# Editing a nanobody against ClpS

The starting design is a nanobody (VHH) that sits against helices and an adjoining loop of bacterial ClpS, the adapter protein of the ATP-dependent Clp protease.

Target sequence: MSEVASQKQSATRTRKKSKTGEPSLYKVILLNDDYTTFDFVVSVLTGIFGKSVPEAVTITADVHHKGSGICGVFTRDIAETKVDMVTQSSKKAGFPLRCTIEKA

Starting nanobody: DVQLVESGGGLVQAGGSLRLSCAASGFTFSTYFMYWGRQAPGKGREWVSGIYGSEGRAYYADSVKGRFTISRDNAKNTLYLQMNNLKPEDTALYYCARALTVSGRGDYWGQGTQVTVSS

In silico complex, binder last:
């Protein structure tokens, strides 16, 4: 049990006043592929991320022509939940849509 | 079944303007993301501009921002591209497309209309 090297369990409480103690934010990113439909990604963005249709289309256009698009920025717990929701929705629809997180 | 027919291309001097049209049929035009792409001789396809619905959320490649304006008329099933301040590097076959997949595979493409910009 390497107690001290990687874990500052007791020191974690002192970080409540840390200059960088604010929760880290993460981008949720959709990646393109040759099989997932444009319309399905629009539906994911409106349904899971609450985007307006015009906004969802803009992000999907990024995925379409740039290879990826940013769905939103969230705290880690929320970002992971969003990724899980996209993964489950994509699996049910039969698409290989990939969704990742990246530190903002 | 699905048809996209581009028109309005031609020869124009640098600094000039052209307006392209794309007549769509065989599908519910108003529900699809529509875009313009172009292909210059010896180069790959380049995404130019896209639009959703008539509310005007338009998206542009950096190379055409401020010079090109995309629009659509859902009542006429027609997509437009107003091209201003044309440059020789805008010379290309311009095509309209209906998006299908998020990589562009399987998108439906028109045959295109040639735009040639002379210096």
């Amino acid at each position: 049990m390497s107690e001290v090297a990687s874990q500052k369990q007791s020191a974690t409480r002192t970080r409540k006043k840390s200059k960088t103690g604010e929760p880290s934010l993460y981008k949720v990113i959709l990646l393109n592929d040759d099989y997932t439909t444009f319309d399905f990604v629009v539906s994911v963005l409106t349904g899971i991320f609450g985007k307006s249709v015009p906004e969802a289309v803009t992000i999907t256009a990024d995925v379409h022509h740039k290879g990826s698009g940013i769905c939103g920025v969230f705290t880690r717990d929320i970002a992971e939940t969003k990724v899980d929701m996209v993964t489950q929705s994509s699996k049910k629809a039969g698409f290989p849509l990939r969704c990742t997180i990246e530190k903002a | 079944d699905v048809q996209l027919v581009e028109s309005g291309g031609g020869l124009v001097q640098a600094g000039g303007s052209l307006r392209l049209s794309c007549a769509a049929s065989g599908f519910t035009f108003s529900t699809y993301f529509m875009y313009w792409g172009r292909q210059a001789p010896g180069k790959g396809r380049e995404w130019v501009s896209g639009i959703y619905g008539s509310e005007g959320r338009a998206y542009y490649a950096d190379s055409v921002k401020g010079r090109f304006t995309i629009s659509r008329d859902n009542a006429k099933n027609t997509l437009y591209l107003q091209m201003n301040n044309l440059k020789p590097e805008d010379t290309a076959l311009y095509y309209c497309a209906r998006a299908l997949t998020v990589s562009g595979r399987g998108d439906y493409w028109g045959q295109g209309t040639q735009v040639t910009v002379s210096s």

Residues are numbered sequentially along each chain, not by an antibody scheme. The nanobody's CDR3 follows the target loop from N32 to T37, making backbone hydrogen bonds with it. CDR1, CDR2 and framework residue W47 lie against the helical surface, which includes target F38, V57, H64 and H65.

All structures and effects on binding described here come from computation, not experiment. Each trial makes an edit to the template, meaning the best design so far, and is compared with it.

## 1. V102F

What happens when V102F puts an aromatic ring in the middle of CDR3?

Predicted binding is reduced. The valine nestles among target N32, D33, T36, V41 and V63, while its backbone hydrogen-bonds to those of T36 and H64. With phenylalanine, the nanobody cannot be placed reliably. The ring is probably too large for this enclosed site, and valine stays.

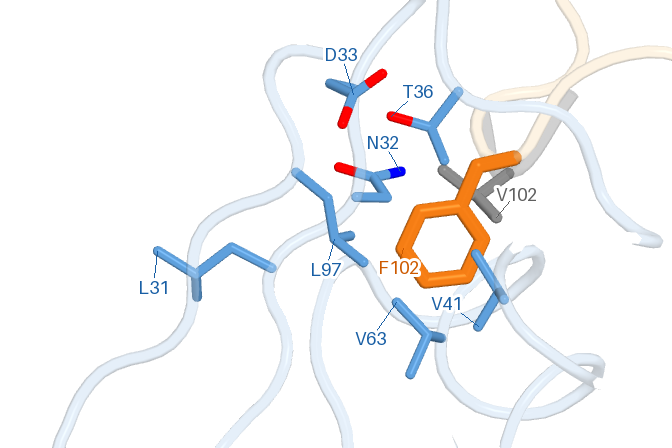
V102F is shown with the old side chain in gray, the new one in orange and target residues, including T36, V41 and V63, in blue. Dashes in these pictures mark polar contacts in a single prediction; only those that persist from model to model count as bonds in the text.

## 2. D107T

How does the design fare with D107T, near the end of CDR3?

The edit is predicted to be harmful. The aspartate forms a hydrogen bond with target H64, whereas the threonine variant has no dependable bound structure. A neutral, branched side chain may be a poor substitute for a carboxylate beside this histidine. The template keeps D107.

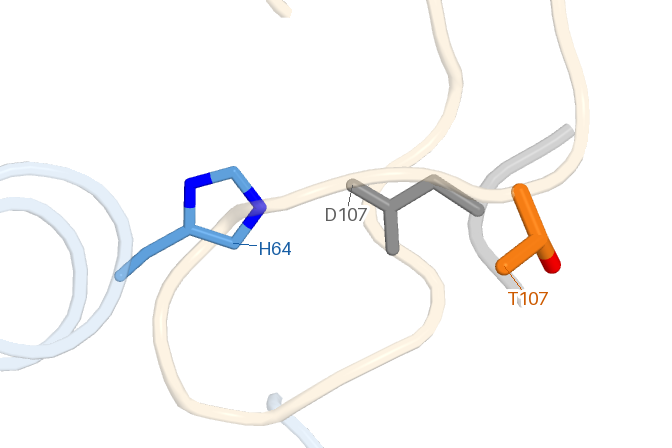
D107T appears beside target H64, with the variant laid onto the template's pose.

## 3. V102T

What does V102T, which trades a methyl group for a hydroxyl, do in CDR3?

Predicted binding is essentially unchanged. Threonine preserves the packing against target N32, T36, V41 and V63 and the backbone bond to T36. It hydrogen-bonds to the backbone of target D33 instead of packing on that residue, and the backbone bond to H64 disappears. Since threonine is shaped like valine, size seems to matter more here than strict hydrophobicity. With no advantage to the swap, V102 remains.

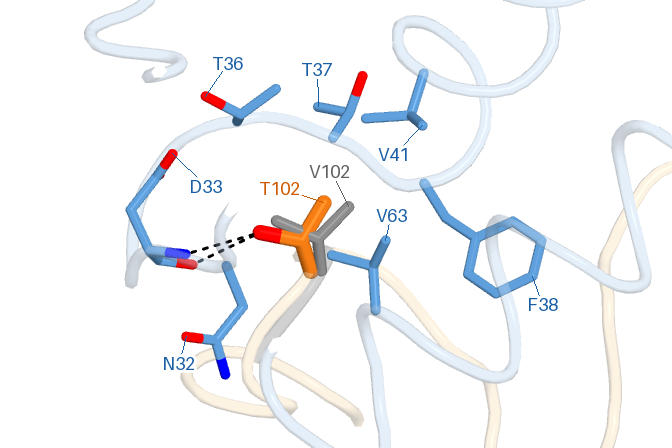
V102T is drawn among target residues including N32, D33, T36, V41 and V63.

## 4. D107L

What follows when D107L makes this CDR3 position hydrophobic?

The result is a predicted loss. Leucine's side chain cannot reproduce the aspartate's hydrogen bond to target H64, which may be part of the cost, although the variant's placement is too uncertain to inspect. The edit is dropped.

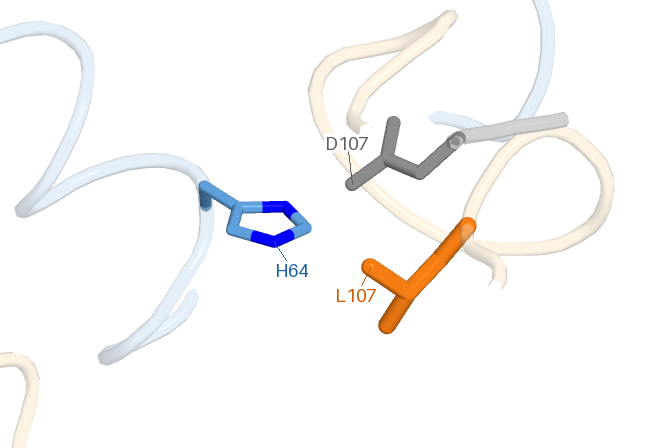
D107L is shown next to target H64.

## 5. Y52N

How does Y52N, from an aromatic ring to a small amide, affect CDR2?

It is predicted to weaken binding. The tyrosine rests on target V53 and V57, a hydrophobic patch on a helix. No trustworthy arrangement emerges for asparagine, which is plausibly too short and polar to cover these valines. Y52 is retained.

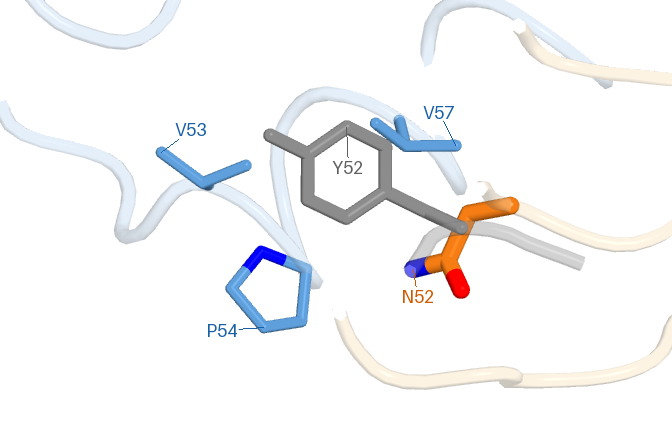
Y52N is pictured with target V53, P54 and V57.

## 6. L100Y

What comes of exchanging leucine for tyrosine in CDR3 with L100Y?

Predicted binding is improved. Leucine takes part through a backbone hydrogen bond with target F38. Tyrosine keeps that bond and also lays its side chain against target T37. The broad ring probably adds useful packing while leaving the backbone pairing intact. Y100 enters the template.

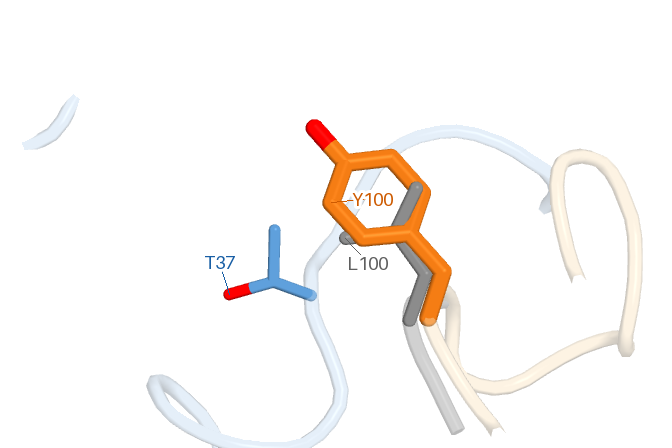
L100Y is shown alongside target T37.

## 7. A99R

What is the effect of A99R, which places a long, positive side chain early in CDR3?

It brings a large predicted loss. In the template, the alanine's methyl group touches target F38. The arginine variant has no reliable bound position, so its contacts are unknown. A likely reading is that this spot beside an aromatic ring has little room for bulk and charge. Alanine stays.

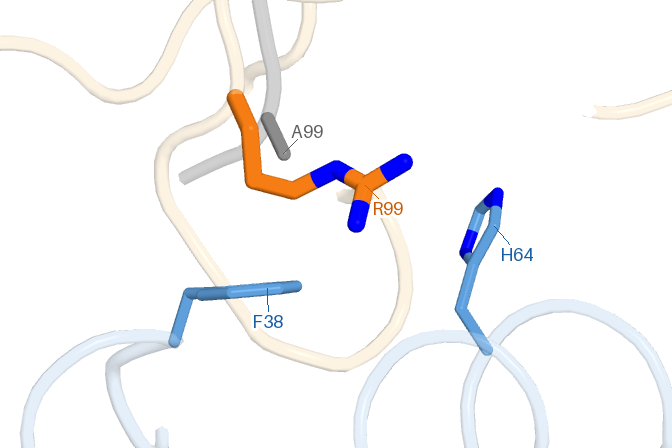
A99R is drawn with target F38 and H64.

## 8. G104L

What happens when G104L gives a CDR3 glycine a side chain?

The edit is predicted to be helpful. Glycine only grazes target H64, while leucine packs against it. Other contacts shift too: binder W47 meets target A61, and binder Y52 gains packing on target F38 and a hydrogen bond to D39. Meanwhile, binder F33, R57 and A99 lose their contacts with target V57, P54 and F38, respectively.

The benefit could come from these shifts or from a less flexible loop, so it cannot simply be assigned to leucine's new contact. L104 is carried forward with Y100.

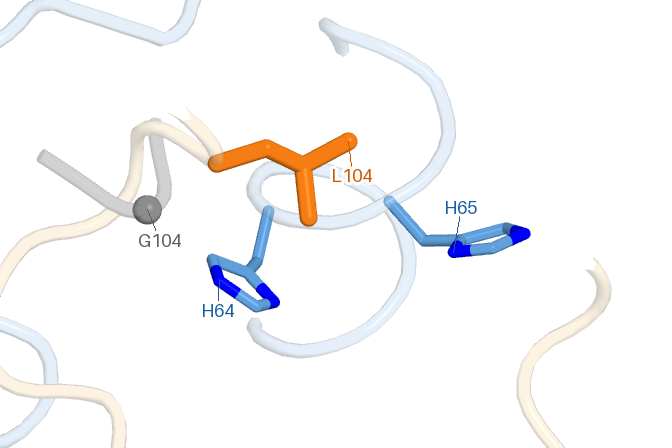
G104L appears with target H64 and H65.

## 9. R105G

How does the design respond when R105G removes the neighboring side chain?

Predicted binding is sharply reduced. The arginine forms a salt bridge with target D34, and the glycine variant cannot be positioned with confidence. Glycine gives up the charge pairing and may also loosen CDR3, effects that this trial does not separate. The template retains R105.

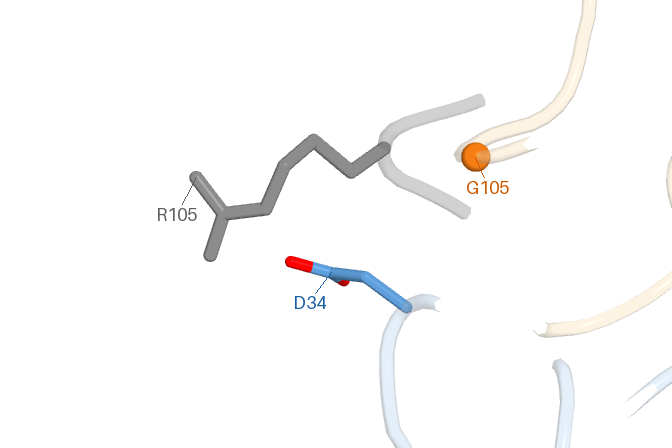
R105G is shown near target D34, with the variant superimposed on the template's pose.

## 10. L104D

What does L104D change by making this CDR3 position acidic?

It is predicted to be harmless, with no clear gain either. Leucine lies against target H64, whereas aspartate hardly reaches it, so that packing appears dispensable. Such different side chains performing alike suggests that the earlier gain owes more to replacing glycine, perhaps by restraining the loop. L104 stays in the template.

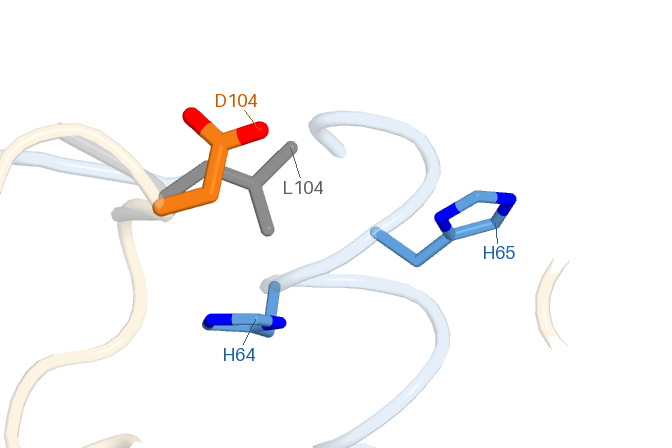
L104D is pictured beside target H64 and H65.

## 11. R57A

What results from trimming a CDR2 arginine to alanine with R57A?

The edit is predicted to strengthen binding greatly. In the template, the arginine leans on target V53. Alanine sits against target V57 instead, and binder Y59 picks up a contact with target H65. A methyl group plausibly suits this hydrophobic helix face better than a long, charged chain does, and may let CDR2 settle more comfortably. A57 joins Y100 and L104 in the template.

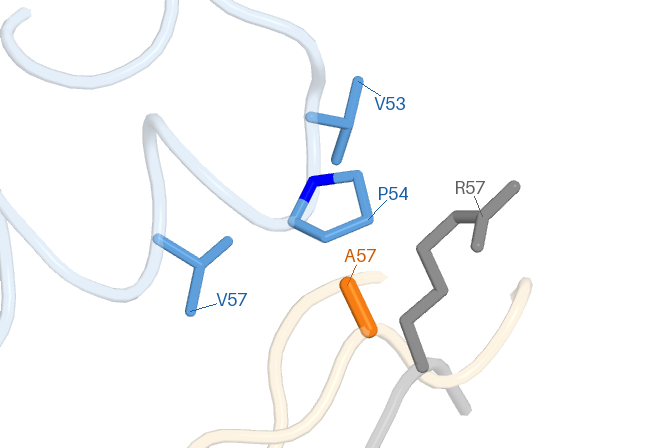
R57A is drawn with target V53, P54 and V57.

## 12. D107L

How does D107L fare on the updated template?

Here it is predicted to be very harmful. The aspartate's hydrogen bond to target H64 gives way to only a glancing contact from leucine. Binder V102 gains a backbone hydrogen bond to the same histidine, but this evidently does not compensate. The preference for aspartate holds on both templates, and D107 is kept.

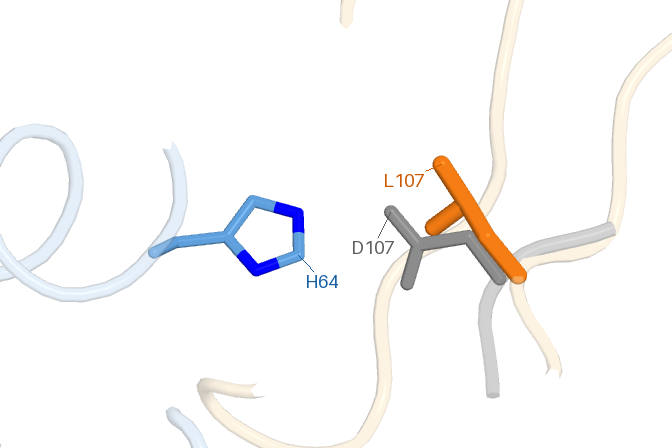
D107L is shown with target H64 in close-up.

## 13. D107S

And what about D107S, which offers a small, polar side chain?

This too gives a large predicted loss. Serine hydrogen-bonds to target H64 as aspartate does, and binder T101 adds a backbone bond to that histidine, so the contacts alone do not explain the result. Taken with threonine and leucine, it suggests that the carboxylate's charge or geometry matters beyond simply making a hydrogen bond. The template is left as it is.

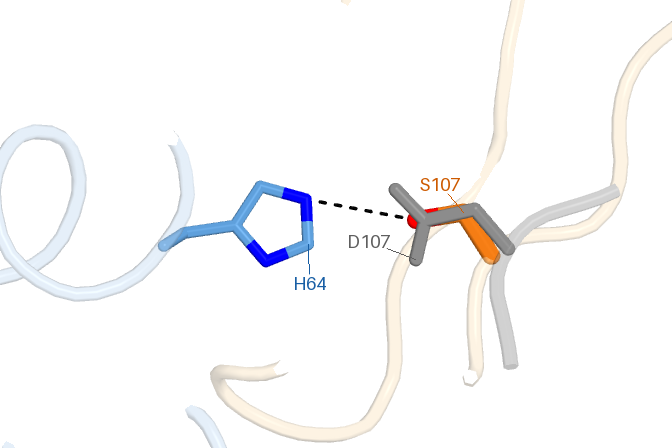
D107S appears next to target H64.

## 14. T101S

What difference does a methyl group make when T101S removes it from CDR3?

Predicted binding is greatly reduced. Threonine packs against target D34 and Y35. Serine still touches target Y35, exchanges the D34 packing for a hydrogen bond to that residue's backbone, and bonds through its own backbone to target H64. Binder V102 also gains contact with target D33.

These changes do not obviously account for so large an effect. Threonine's branch may fill space against the target loop or help hold CDR3 in shape. T101 remains.

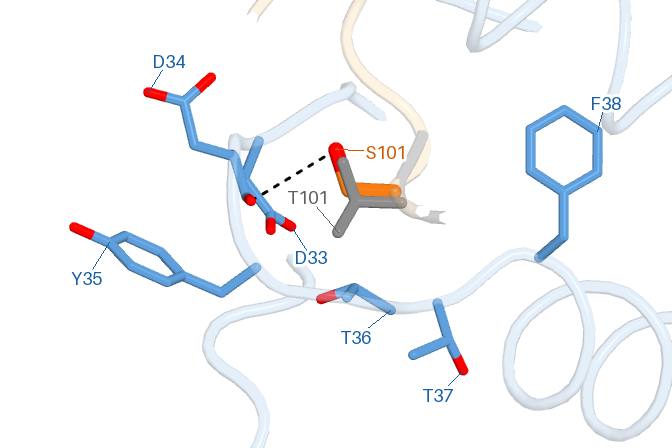
T101S is shown along the target stretch from D33 to F38.

## 15. Y35E

What happens in the nanobody's CDR1 when Y35E replaces a ring with an acid?

The edit is predicted to weaken binding substantially. The tyrosine lies against target H64, while glutamate hydrogen-bonds to H64 and H65. Binder A99 and V102 gain packing on target F38, as does binder T101 on target T36. However, binder Y52 stops packing against target D39, and target H64 loses its contact with binder L104 and its hydrogen bond with binder D107.

Glutamate may compete with D107 for the histidine while also removing its aromatic support. The template keeps tyrosine.

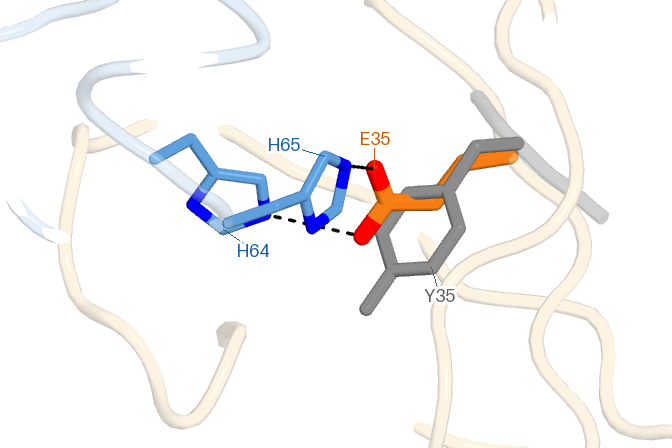
Binder edit Y35E is drawn with target H64 and H65.

## 16. G53K

How does G53K, which adds a lysine to CDR2, affect the design?

It yields a predicted gain. Glycine has no consistent contact with the target, but lysine reaches target D39 and forms a salt bridge. Its length and positive charge probably let it use an acidic partner that glycine cannot reach. K53 becomes part of the template.

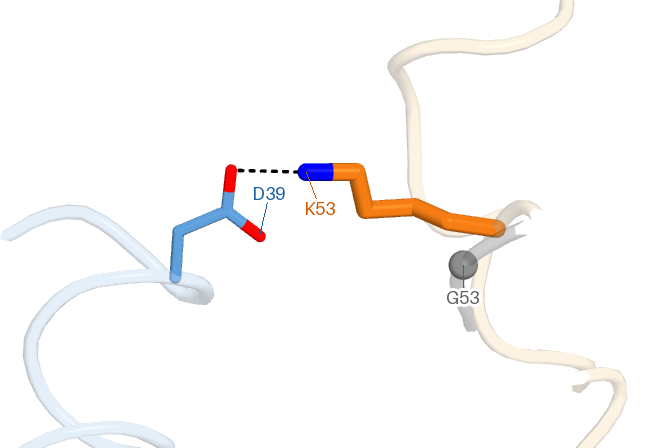
G53K is pictured with target D39.

## The resulting design

The best design overall combines G53K, R57A, L100Y and G104L. Its predicted binding is greatly improved over the start, and its interface is modelled with confidence.

Final nanobody: DVQLVESGGGLVQAGGSLRLSCAASGFTFSTYFMYWGRQAPGKGREWVSGIYKSEGAAYYADSVKGRFTISRDNAKNTLYLQMNNLKPEDTALYYCARAYTVSLRGDYWGQGTQVTVSS

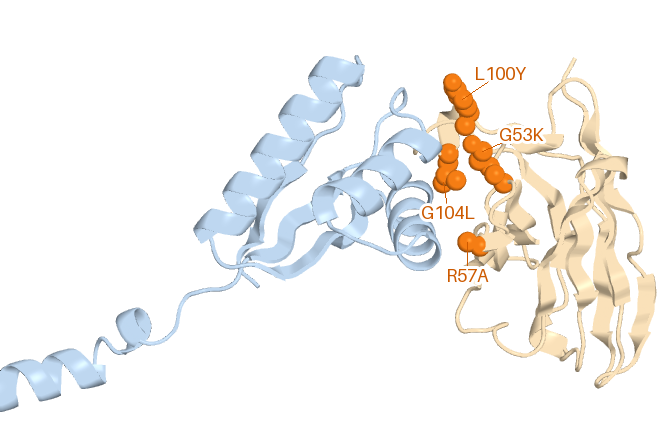
The whole final complex shows the target in pale blue and the binder in pale orange, with the side chains that differ from the start as orange spheres.

## What does ClpS want from a binder?

Along the target loop, the predictions favor a closely fitted CDR3 that pairs its backbone with target T36 and F38. Binder position 102 suits a compact, branched residue, valine or threonine, rather than phenylalanine. Tyrosine at 100 adds packing on target T37, threonine is strongly preferred to serine at 101, and arginine at 105 pairs with target D34. Position 99 does far better with alanine than with arginine.

Around target H64, the predictions favor the binder's aromatic Y35 and acidic D107. Leucine and aspartate serve about equally at binder position 104, where glycine is less favorable.

On the helical surface, the favored CDR2 covers target V53 and V57 with an aromatic ring at binder position 52, has a small, nonpolar residue at 57, and offers lysine at 53 to target D39. Binder F33, W47 and Y59 add packing, though no trial tests alternatives.

The predictions argue against bulk in enclosed sites and long, charged side chains against hydrophobic patches. They also caution against judging an edit by its hydrogen bonds: serine at binder position 101 or 107 and glutamate at 35 all make such bonds, yet each brings a large predicted loss.